# Substitutions in a nanobody against an immunity MXAN-0049 domain protein

The nanobody covered a mixed surface of strand, helix and loop on its target, an immunity MXAN-0049 protein domain-containing protein from Eubacteriales. Aromatic and aliphatic side chains lay there among polar and acidic ones. All structures and binding effects described here were computed, and none was measured.

Target sequence: MKYYKLIYDYENDDDFIGSLAKETFGVDQYDVTKGELVKGWNDNISFIYNPDEGNVYSDYLSNNYGWFTVSKKFQQEMKEVVQNSVQYLPIKIINSKNNGEELNYKVANVITVIDALDLDNSVYDIFELDDEKIFSVEKYALKKNIVDGYNIFKLKDDTIPIFVSEKFKNIIDNSKMTGFRFLEVRVV

Starting nanobody sequence: QVQLQESGGGLVQPGGSLRLSCAASGFKISYFYMYWVRQAPEKGLEWVSTISPNGKNTYYKDSVKGRFTVSRDNAKNTLYLQMNSLKPEDAAQYYCAASNFFTLSYFEYRGQGTQVTVSS

Modelled complex:
């Protein structure tokens, strides 16, 4: 089975809404990237957009926090394939011109973390910043025997990117959901 | 097709100046933190500078502060690095990169690099 790194589709987003964090009640950009269940979420967390810069809702909604923010259609259609791997966190999307609120979008916090990174078969860089080494993987290789049976997950020790199965991708494509791009990764 | 393409490298004498450009195609840099990193022969990658998506915040490695200036033109979809008072230790392949995150551990896009050579 093929596996993919999931990203927002920046290449085909000319009319799509790009949103900016407005009020997060102290939630940091990275609190939703750790692969951990978020506790104490405030349902009034909000993002705002300028409709003159984009006015079409996509199923993966772009934002300056890089959060995996998804439509109600995604939430309904993907239920069986994501199962317990995703915690959904409500947000408000606000139109800056009329203060209208869209309430059906949620952050899909991926909480399934697996030790599937095959660093020896990956292409990566190491940055030294002060007395710290920072790994940055350019081309991912994943361990076949570990990823088998998972449909959406994050990697232990590298929890920003989201990885998905071909099964996941096929549902997105067949449902014609917008805003998704899939970059195939090596499975060794 | 998404691409980051650096240009403006070359050969310069110590104390000279160069201006690097990084042109993006296939995506809008306005959503991204933009980075300059560099690599000298047989050395690891070294962070040089970062600029926030709206351009209001700039960050520099200590050894280049006051000599290098990062800037961006979101309307032209281009990132710049003005390098003044160049030293032999600044000679490297220079790369630009883009991330939604303020981190060196994750980049959405990476450039192909441009060479800066400093010699007398």
């Amino acid at each position: 089975m093929k596996y993919y790194k999931l990203i927002y589709d920046y290449e085909n987003d000319d009319d799509f809404i790009g949103s900016l964090a407005k009020e997060t009640f102290g939630v940091d950009q990275y609190d939703v990237t750790k692969g951990e269940l978020v506790k104490g979420w405030n349902d009034n967390i909000s993002f705002i957009y300028n409709p003159d810069e984009g006015n079409v809702y996509s199923d993966y909604l772009s934002n300056n926090y890089g959060w995996f923010t998804v439509s109600k259609k995604f939430q309904q259609e993907m239920k069986e394939v994501v199962q317990n791997s995703v915690q959904y966190l409500p947000i408000k999307i606000i139109n800056s011109k009329n203060n209208g609120e869209e309430l059906n979008y949620k952050v899909a916090n991926v909480i399934t973390v697996i030790d599937a990174l095959d660093l020896d078969n990956s292409v990566y860089d190491i940055f030294e910043l002060d007395d710290e080494k920072i790994f940055s993987v350019e081309k991912y290789a994943l361990k076949k025997n570990i990823v088998d049976g998972y449909n959406i997950f994050k990697l232990k020790d590298d929890t920003i990117p989201i990885f998905v199965s071909e099964k996941f991708k096929n549902i997105i494509d067949n449902s014609k959901m917008t805003g998704f791009r899939f970059l195939e990764v090596r499975v060794v | 097709q998404v691409q980051l393409q650096e240009s403006g490298g070359g050969l310069v004498q110590p104390g000279g100046s160069l201006r690097l450009s990084c042109a993006a195609s296939g995506f809008k840099i306005s959503y991204f933190y933009m980075y300059w990193v560099r690599q000298a022969p047989e050395k690891g990658l070294e962070w040089v500078s970062t600029i926030s998506p709206n351009g209001k915040n700039t960050y520099y490695k200590d050894s280049v502060k006051g000599r290098f200036t990062v800037s961006r033109d979101n309307a032209k979809n281009t990132l710049y690095l003005q390098m003044n008072s160049l030293k032999p230790e600044d000679a490297a392949q220079y790369y630009c990169a883009a991330s939604n995150f303020f981190t060196l551990s994750y980049f959405e896009y990476r450039g192909q690099g441009t060479q800066v050579t400093v010699s007398s």

Residues are numbered sequentially along each chain, not by an antibody scheme. Each variant was made from the parent sequence, meaning the best design up to that point, and compared with it.

## G26Q, K28N and L104I

This variant modeled G26Q and K28N in CDR1 with L104I in CDR3, and it appeared to impair binding severely. Binder G26 had grazed target Y10 and E11, while K28 had no stable partner. Binder L104 had rested against target F127 and I134 and made a backbone hydrogen bond to S136. Isoleucine branches closer to the backbone and may have fitted poorly, but the variant could not be placed reliably enough to tell.

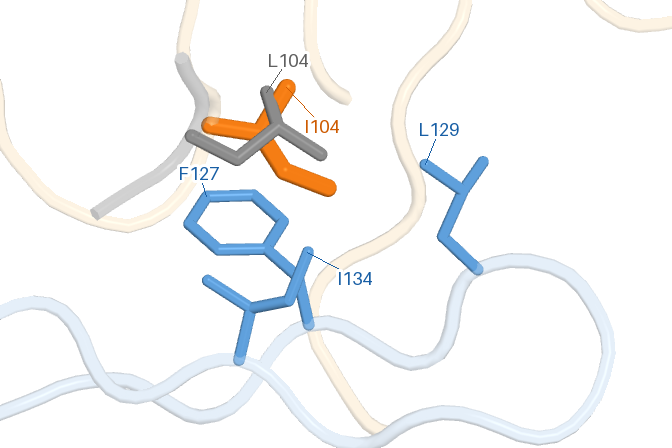
L104I is overlaid on the parent pose near target F127, L129 and I134, with the old side chain gray, the new one orange and target residues blue. In every panel, a dashed line is a polar contact in that particular model; a bond that most other predictions lack is treated as absent in the text.

## F101L, S105L and F107M

Carrying F101L, S105L and F107M in CDR3, the binder was predicted to bind far worse than the parent sequence. Binder F101 had nestled among target Q29, Y30, T33, G66 and I160, binder S105 had skimmed the strand from I134 to V137, and binder F107 had met F127. No dependable arrangement emerged, perhaps because rings were lost or because leucine crowded the strand.

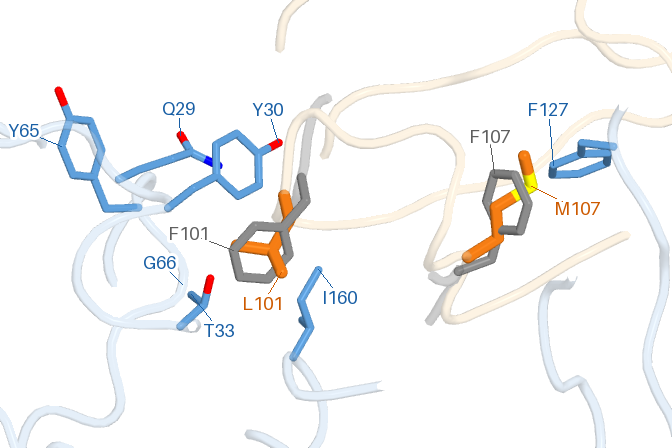
F101L and F107M are shown with target Q29, Y30, T33, F127 and I160.

## N100D and S105F

The N100D, S105F variant was computed to bind much less tightly than the parent sequence. In CDR3, N100 had lain against target G66 with a backbone hydrogen bond to Q29. Aspartate added a charge there, and phenylalanine put a bulky ring where serine had only brushed the target. Either could explain why the binder's position became uncertain.

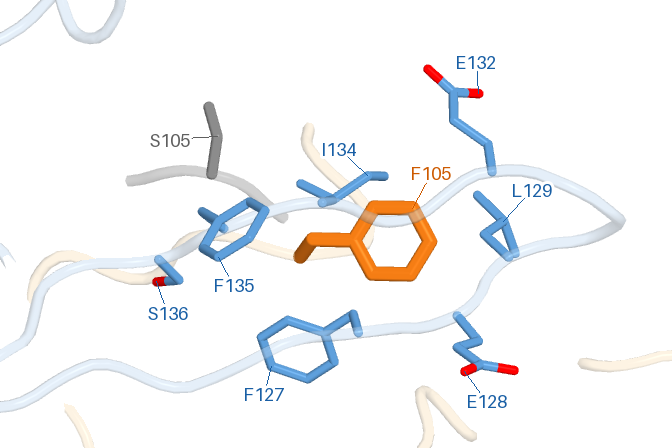
S105F is overlaid on the parent pose near target F127, I134, F135 and S136.

## F27N, N100S and E108D

With F27N, N100S and E108D, predicted binding worsened sharply. The CDR1 ring of F27 had leaned on target Y10, a nonpolar contact that asparagine would replace poorly. The other substitutions shortened binder N100, beside target G66, and binder E108, marginally in reach of target I7 and Y10. The model was too uncertain to show new contacts.

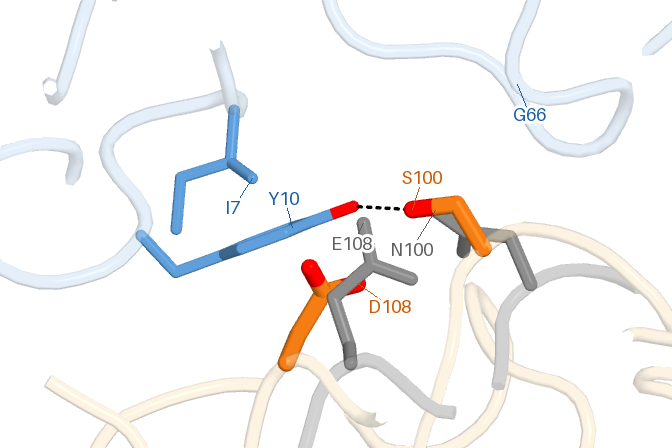
N100S and E108D are shown with target I7, Y10 and G66.

## N100V and L104G

Modeled together, N100V and L104G appeared to weaken binding greatly. Binder V100 kept the contact with target G66 and the backbone hydrogen bond to Q29, whereas binder G104 lost leucine's hold on F127, I134 and S136. The binder shifted, and its framework R110 lost a hydrogen bond to the backbone of target S136. Removing the leucine, which also loosens the loop, was the likelier cause, although it was not tested alone.

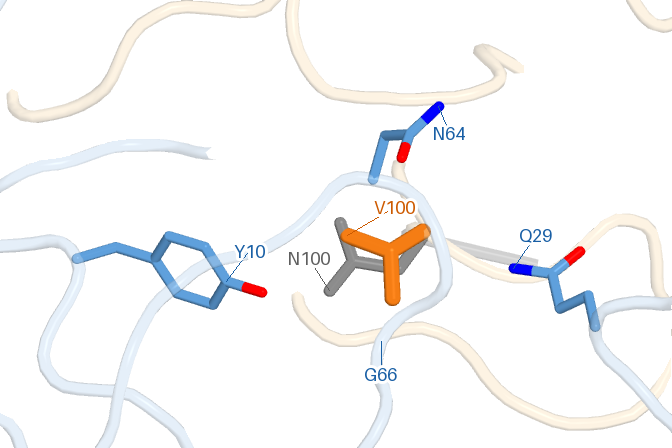
N100V is shown with target Y10, Q29, N64 and G66.

## T58K, N100P and S105H

Bearing T58K, N100P and S105H, the binder was expected to bind far worse than the parent sequence. T58, in CDR2, had made no lasting contact, so suspicion fell on CDR3. Proline may have distorted the backbone that bonded to target Q29, and histidine may have crowded the target strand around F135. No trustworthy complex was available to separate these possibilities.

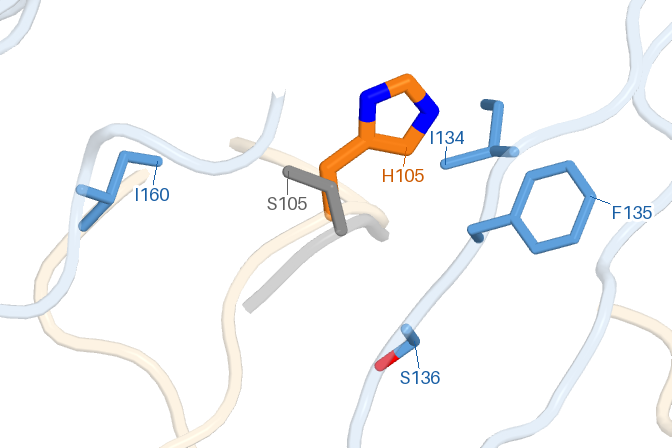
S105H is overlaid on the parent pose beside target I134, F135, S136 and I160.

## F101V, Y106L and Y109V

The F101V, Y106L, Y109V variant bound much less tightly than the parent sequence in the prediction. Each substitution replaced a CDR3 aromatic with a smaller aliphatic residue: F101 at the patch around target Y30, Y106 against target I160 and P161, and Y109 against target Y10. The binder found no well-defined position, plausibly because so much packing surface had gone.

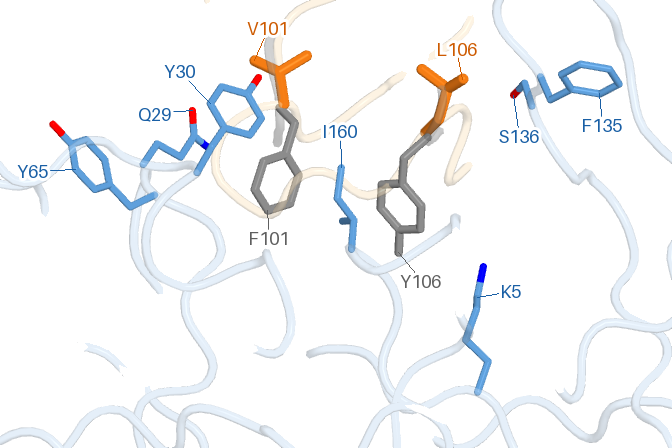
F101V and Y106L are overlaid on the parent pose near target K5, Q29, Y30 and I160.

## F32Y and F102L

For F32Y with F102L, computed binding deteriorated greatly. F32, in CDR1, had touched target Y10, and F102, in CDR3, had made a backbone hydrogen bond to target Y30. The added hydroxyl may have been hard to accommodate, but the old contacts did not explain so large a loss, and the new ones could not be resolved.

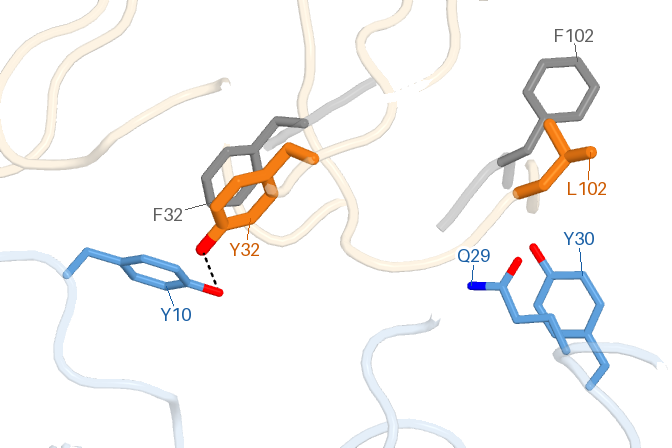
F102L and F32Y are shown with target Y10, Q29 and Y30.

## N100L and F107L

This variant modeled N100L and F107L in CDR3, and it appeared to enhance binding. Binder L100 retained the backbone hydrogen bond to target Q29 and the contact with G66, and binder L107 still lay against target F127. Elsewhere, binder V2 gained a backbone hydrogen bond to target E11. Leucine may have offered a better nonpolar fit at either site, but the contributions could not be separated. Both substitutions entered the parent sequence.

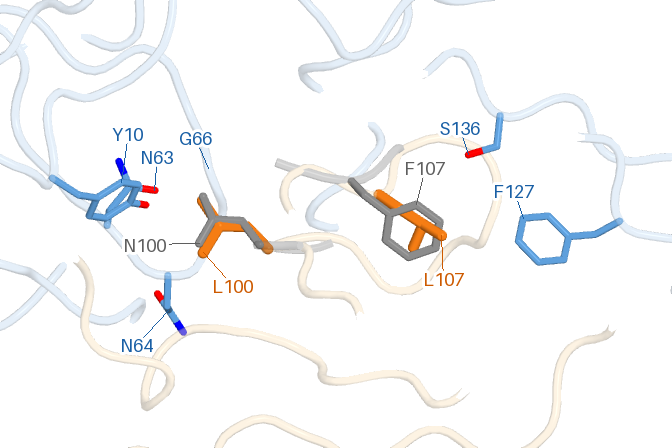
N100L and F107L are shown with target Y10, N64, G66, F127 and S136.

## F102S and S105T

Carrying F102S and S105T, the binder was predicted to bind worse than the new parent sequence. Binder S102 kept the backbone hydrogen bond to target Y30 and added further hydrogen bonding to it. Binder T105, like serine, only skimmed target I134 to V137 and D158. These contacts did not account for the decline, and neither substitution was kept.

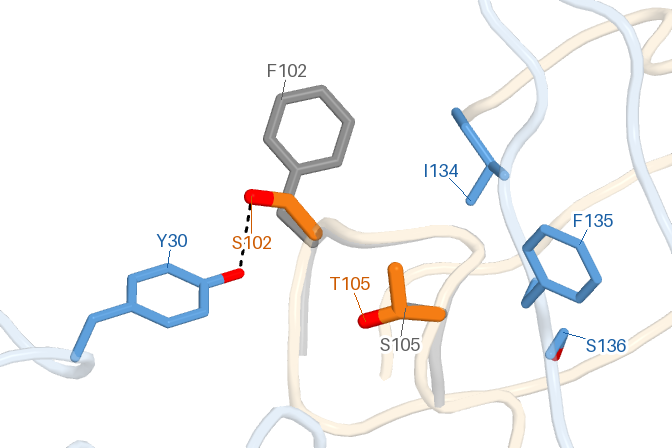
S105T and F102S are shown with target Y30, I134, F135 and S136.

## Y31F and F102D

The Y31F, F102D variant was computed to bind more tightly than the parent sequence. In CDR1, Y31 had sat against target G18, L20, N63 and N64 and hydrogen-bonded to the backbone of G18 and S19. Phenylalanine gave up those bonds but kept the packing and extended it to S19, suggesting that the ring mattered more than the hydroxyl. Binder D102 preserved the backbone bond to target Y30.

In the framework, W47 gained a backbone-to-backbone hydrogen bond with target E128, while K61 formed a salt bridge and D62 a backbone hydrogen bond with target D130. Neither substitution could be credited alone, and both were carried forward.

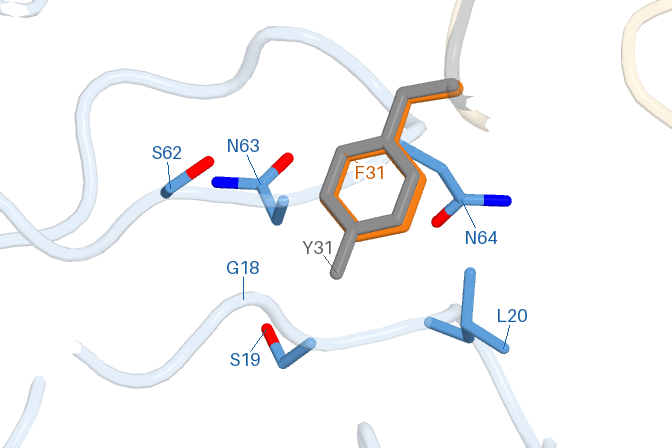
Y31F is shown with target G18, S19, L20, S62, N63 and N64.

## F101S and D102K

With F101S and D102K, predicted binding fell steeply. Serine was presumably too small and polar to fill the space that binder F101 had occupied between target Y30, T33 and I160. Lysine also reversed the charge at the position bonded to target Y30, so the lack of a credible pose could not be assigned to either change.

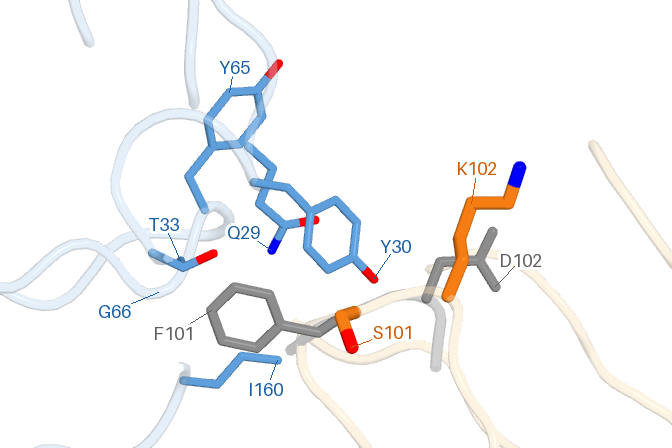
F101S and D102K are overlaid on the parent pose near target Q29, Y30, T33 and I160.

## F101R, D102T and Y109F

When F101R, D102T and Y109F were modeled, binding appeared badly impaired. Arginine put a flexible, charged group where a ring had met target Y30 and I160, probably the most disruptive change. Threonine added branching at the position bonded to target Y30, and binder Y109 lost its hydroxyl beside target Y10. The resulting interface could not be defined with confidence.

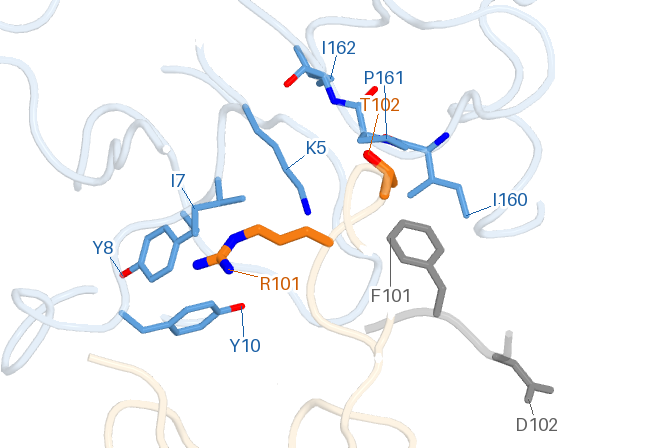
F101R and D102T are overlaid on the parent pose, with target K5, I7, Y10, I160 and P161 drawn.

## K56G, D102N and E108D

Bearing K56G, D102N and E108D, the binder was expected to bind better than the parent sequence. Binder N102 maintained the backbone hydrogen bond to target Y30. Positions 56, in CDR2, and 108, in CDR3, had no persistent contact before or after, and binder R110 lost a salt bridge with target E138. The contacts therefore left the gain unexplained. All three substitutions joined the parent sequence.

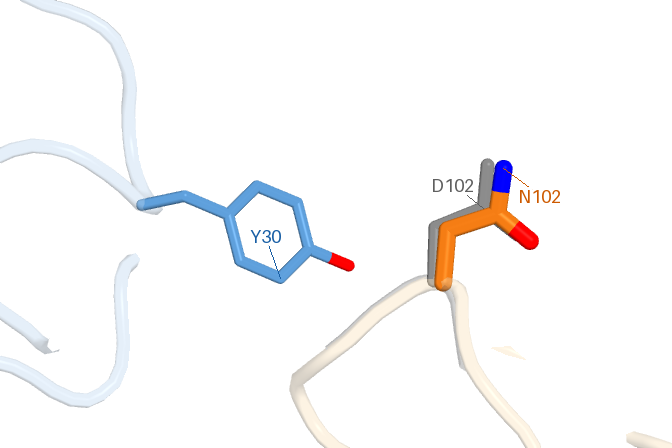
D102N is shown with target Y30.

## F31V, F32D and Y109L

The F31V, F32D, Y109L variant was predicted to bind far less tightly than the parent sequence. Binder F31 had covered target G18, L20, N63 and N64, while binder F32 and Y109 had both met target Y10. Smaller side chains, one of them charged, probably could not replace those rings, and no reliable binding geometry remained.

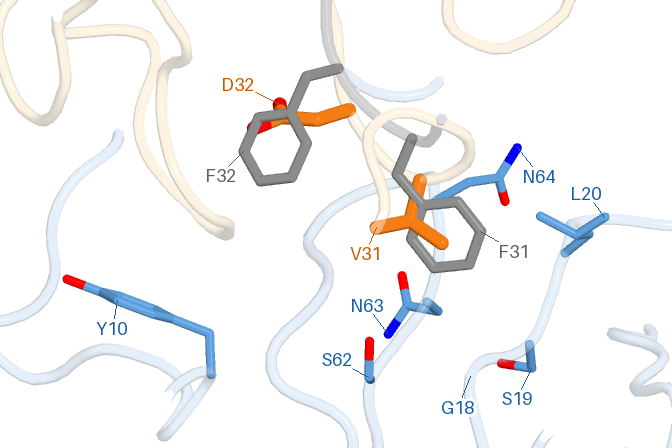
F31V and F32D are shown with target Y10, G18, L20, N63 and N64.

## F32K and Y106F

For F32K with Y106F, computed binding worsened greatly. Lysine replaced the ring next to target Y10 with a charged chain, and binder Y106, which had rested on target K5, I160 and P161, lost its hydroxyl. The lysine was the more drastic change, but with the binder's placement unresolved, a role for the hydroxyl could not be excluded.

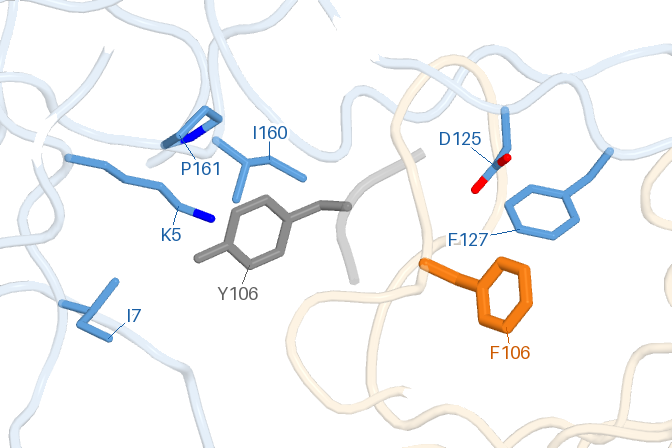
Y106F is overlaid on the parent pose near target K5, I7, I160 and P161.

## F31K and S105P

This variant modeled F31K and S105P, and it appeared to damage binding severely. Lysine removed the ring lying against target L20 and its neighbors, while proline constrained CDR3 where it passed target I134 to V137. Either might have prevented a convincing complex from emerging, and the parent sequence was retained.

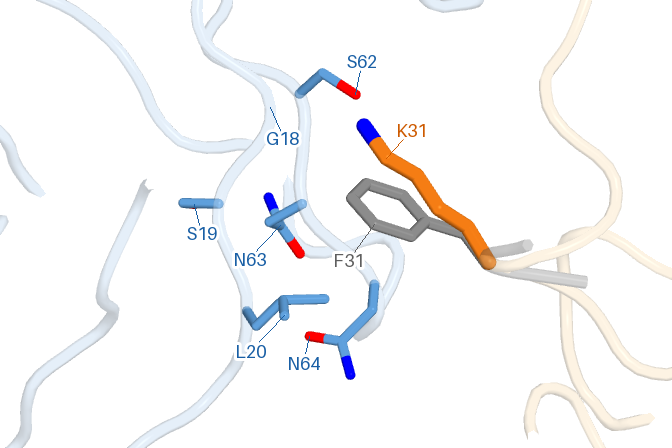
F31K is overlaid on the parent pose near target G18, S19, L20, N63 and N64.

## The resulting design and the target's preferences

The best design carried Y31F, K56G, N100L, F102N, F107L and E108D. It was predicted to bind far better than the starting nanobody, with a confidently modeled interface.

Final sequence: QVQLQESGGGLVQPGGSLRLSCAASGFKISFFYMYWVRQAPEKGLEWVSTISPNGGNTYYKDSVKGRFTVSRDNAKNTLYLQMNSLKPEDAAQYYCAASLFNTLSYLDYRGQGTQVTVSS

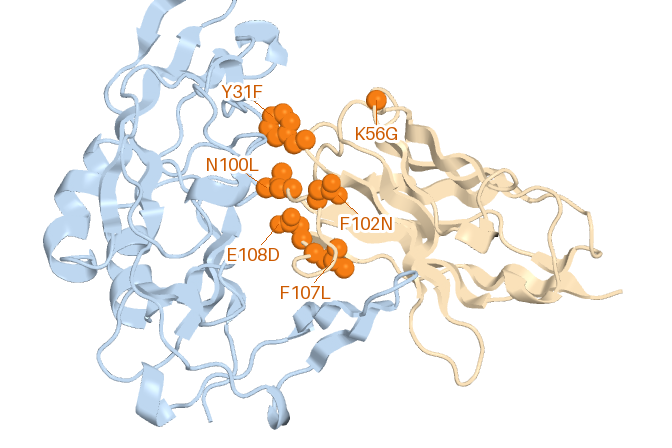
The final complex is shown with the target pale blue, the binder pale orange and side chains that differ from the start as orange spheres.

The predictions favored aromatic side chains at binder F101, against target Y30, T33 and I160; at F31, against target L20, N63 and N64; at Y106, against target K5, I160 and P161; and at F27, F32 and Y109, around target Y10. They favored nonpolar cover for target F127, supplied by CDR3 L104 and L107 and framework V37 and L45. Binder R110 and K61 provided positive charges for target D125 and D130, respectively.

Binder positions 100, 102 and 104 held target Q29, Y30 and S136 through backbone hydrogen bonds. Leucine was favored at 100 and 104. Position 102 did not need a ring, since aspartate and asparagine both appeared in improved variants, although serine appeared in a poorer one.

The predictions argued against removing the interface rings listed above, replacing them with charges, or altering binder L104 or the small S105. Because every variant combined substitutions, these preferences are inferences from recurring patterns.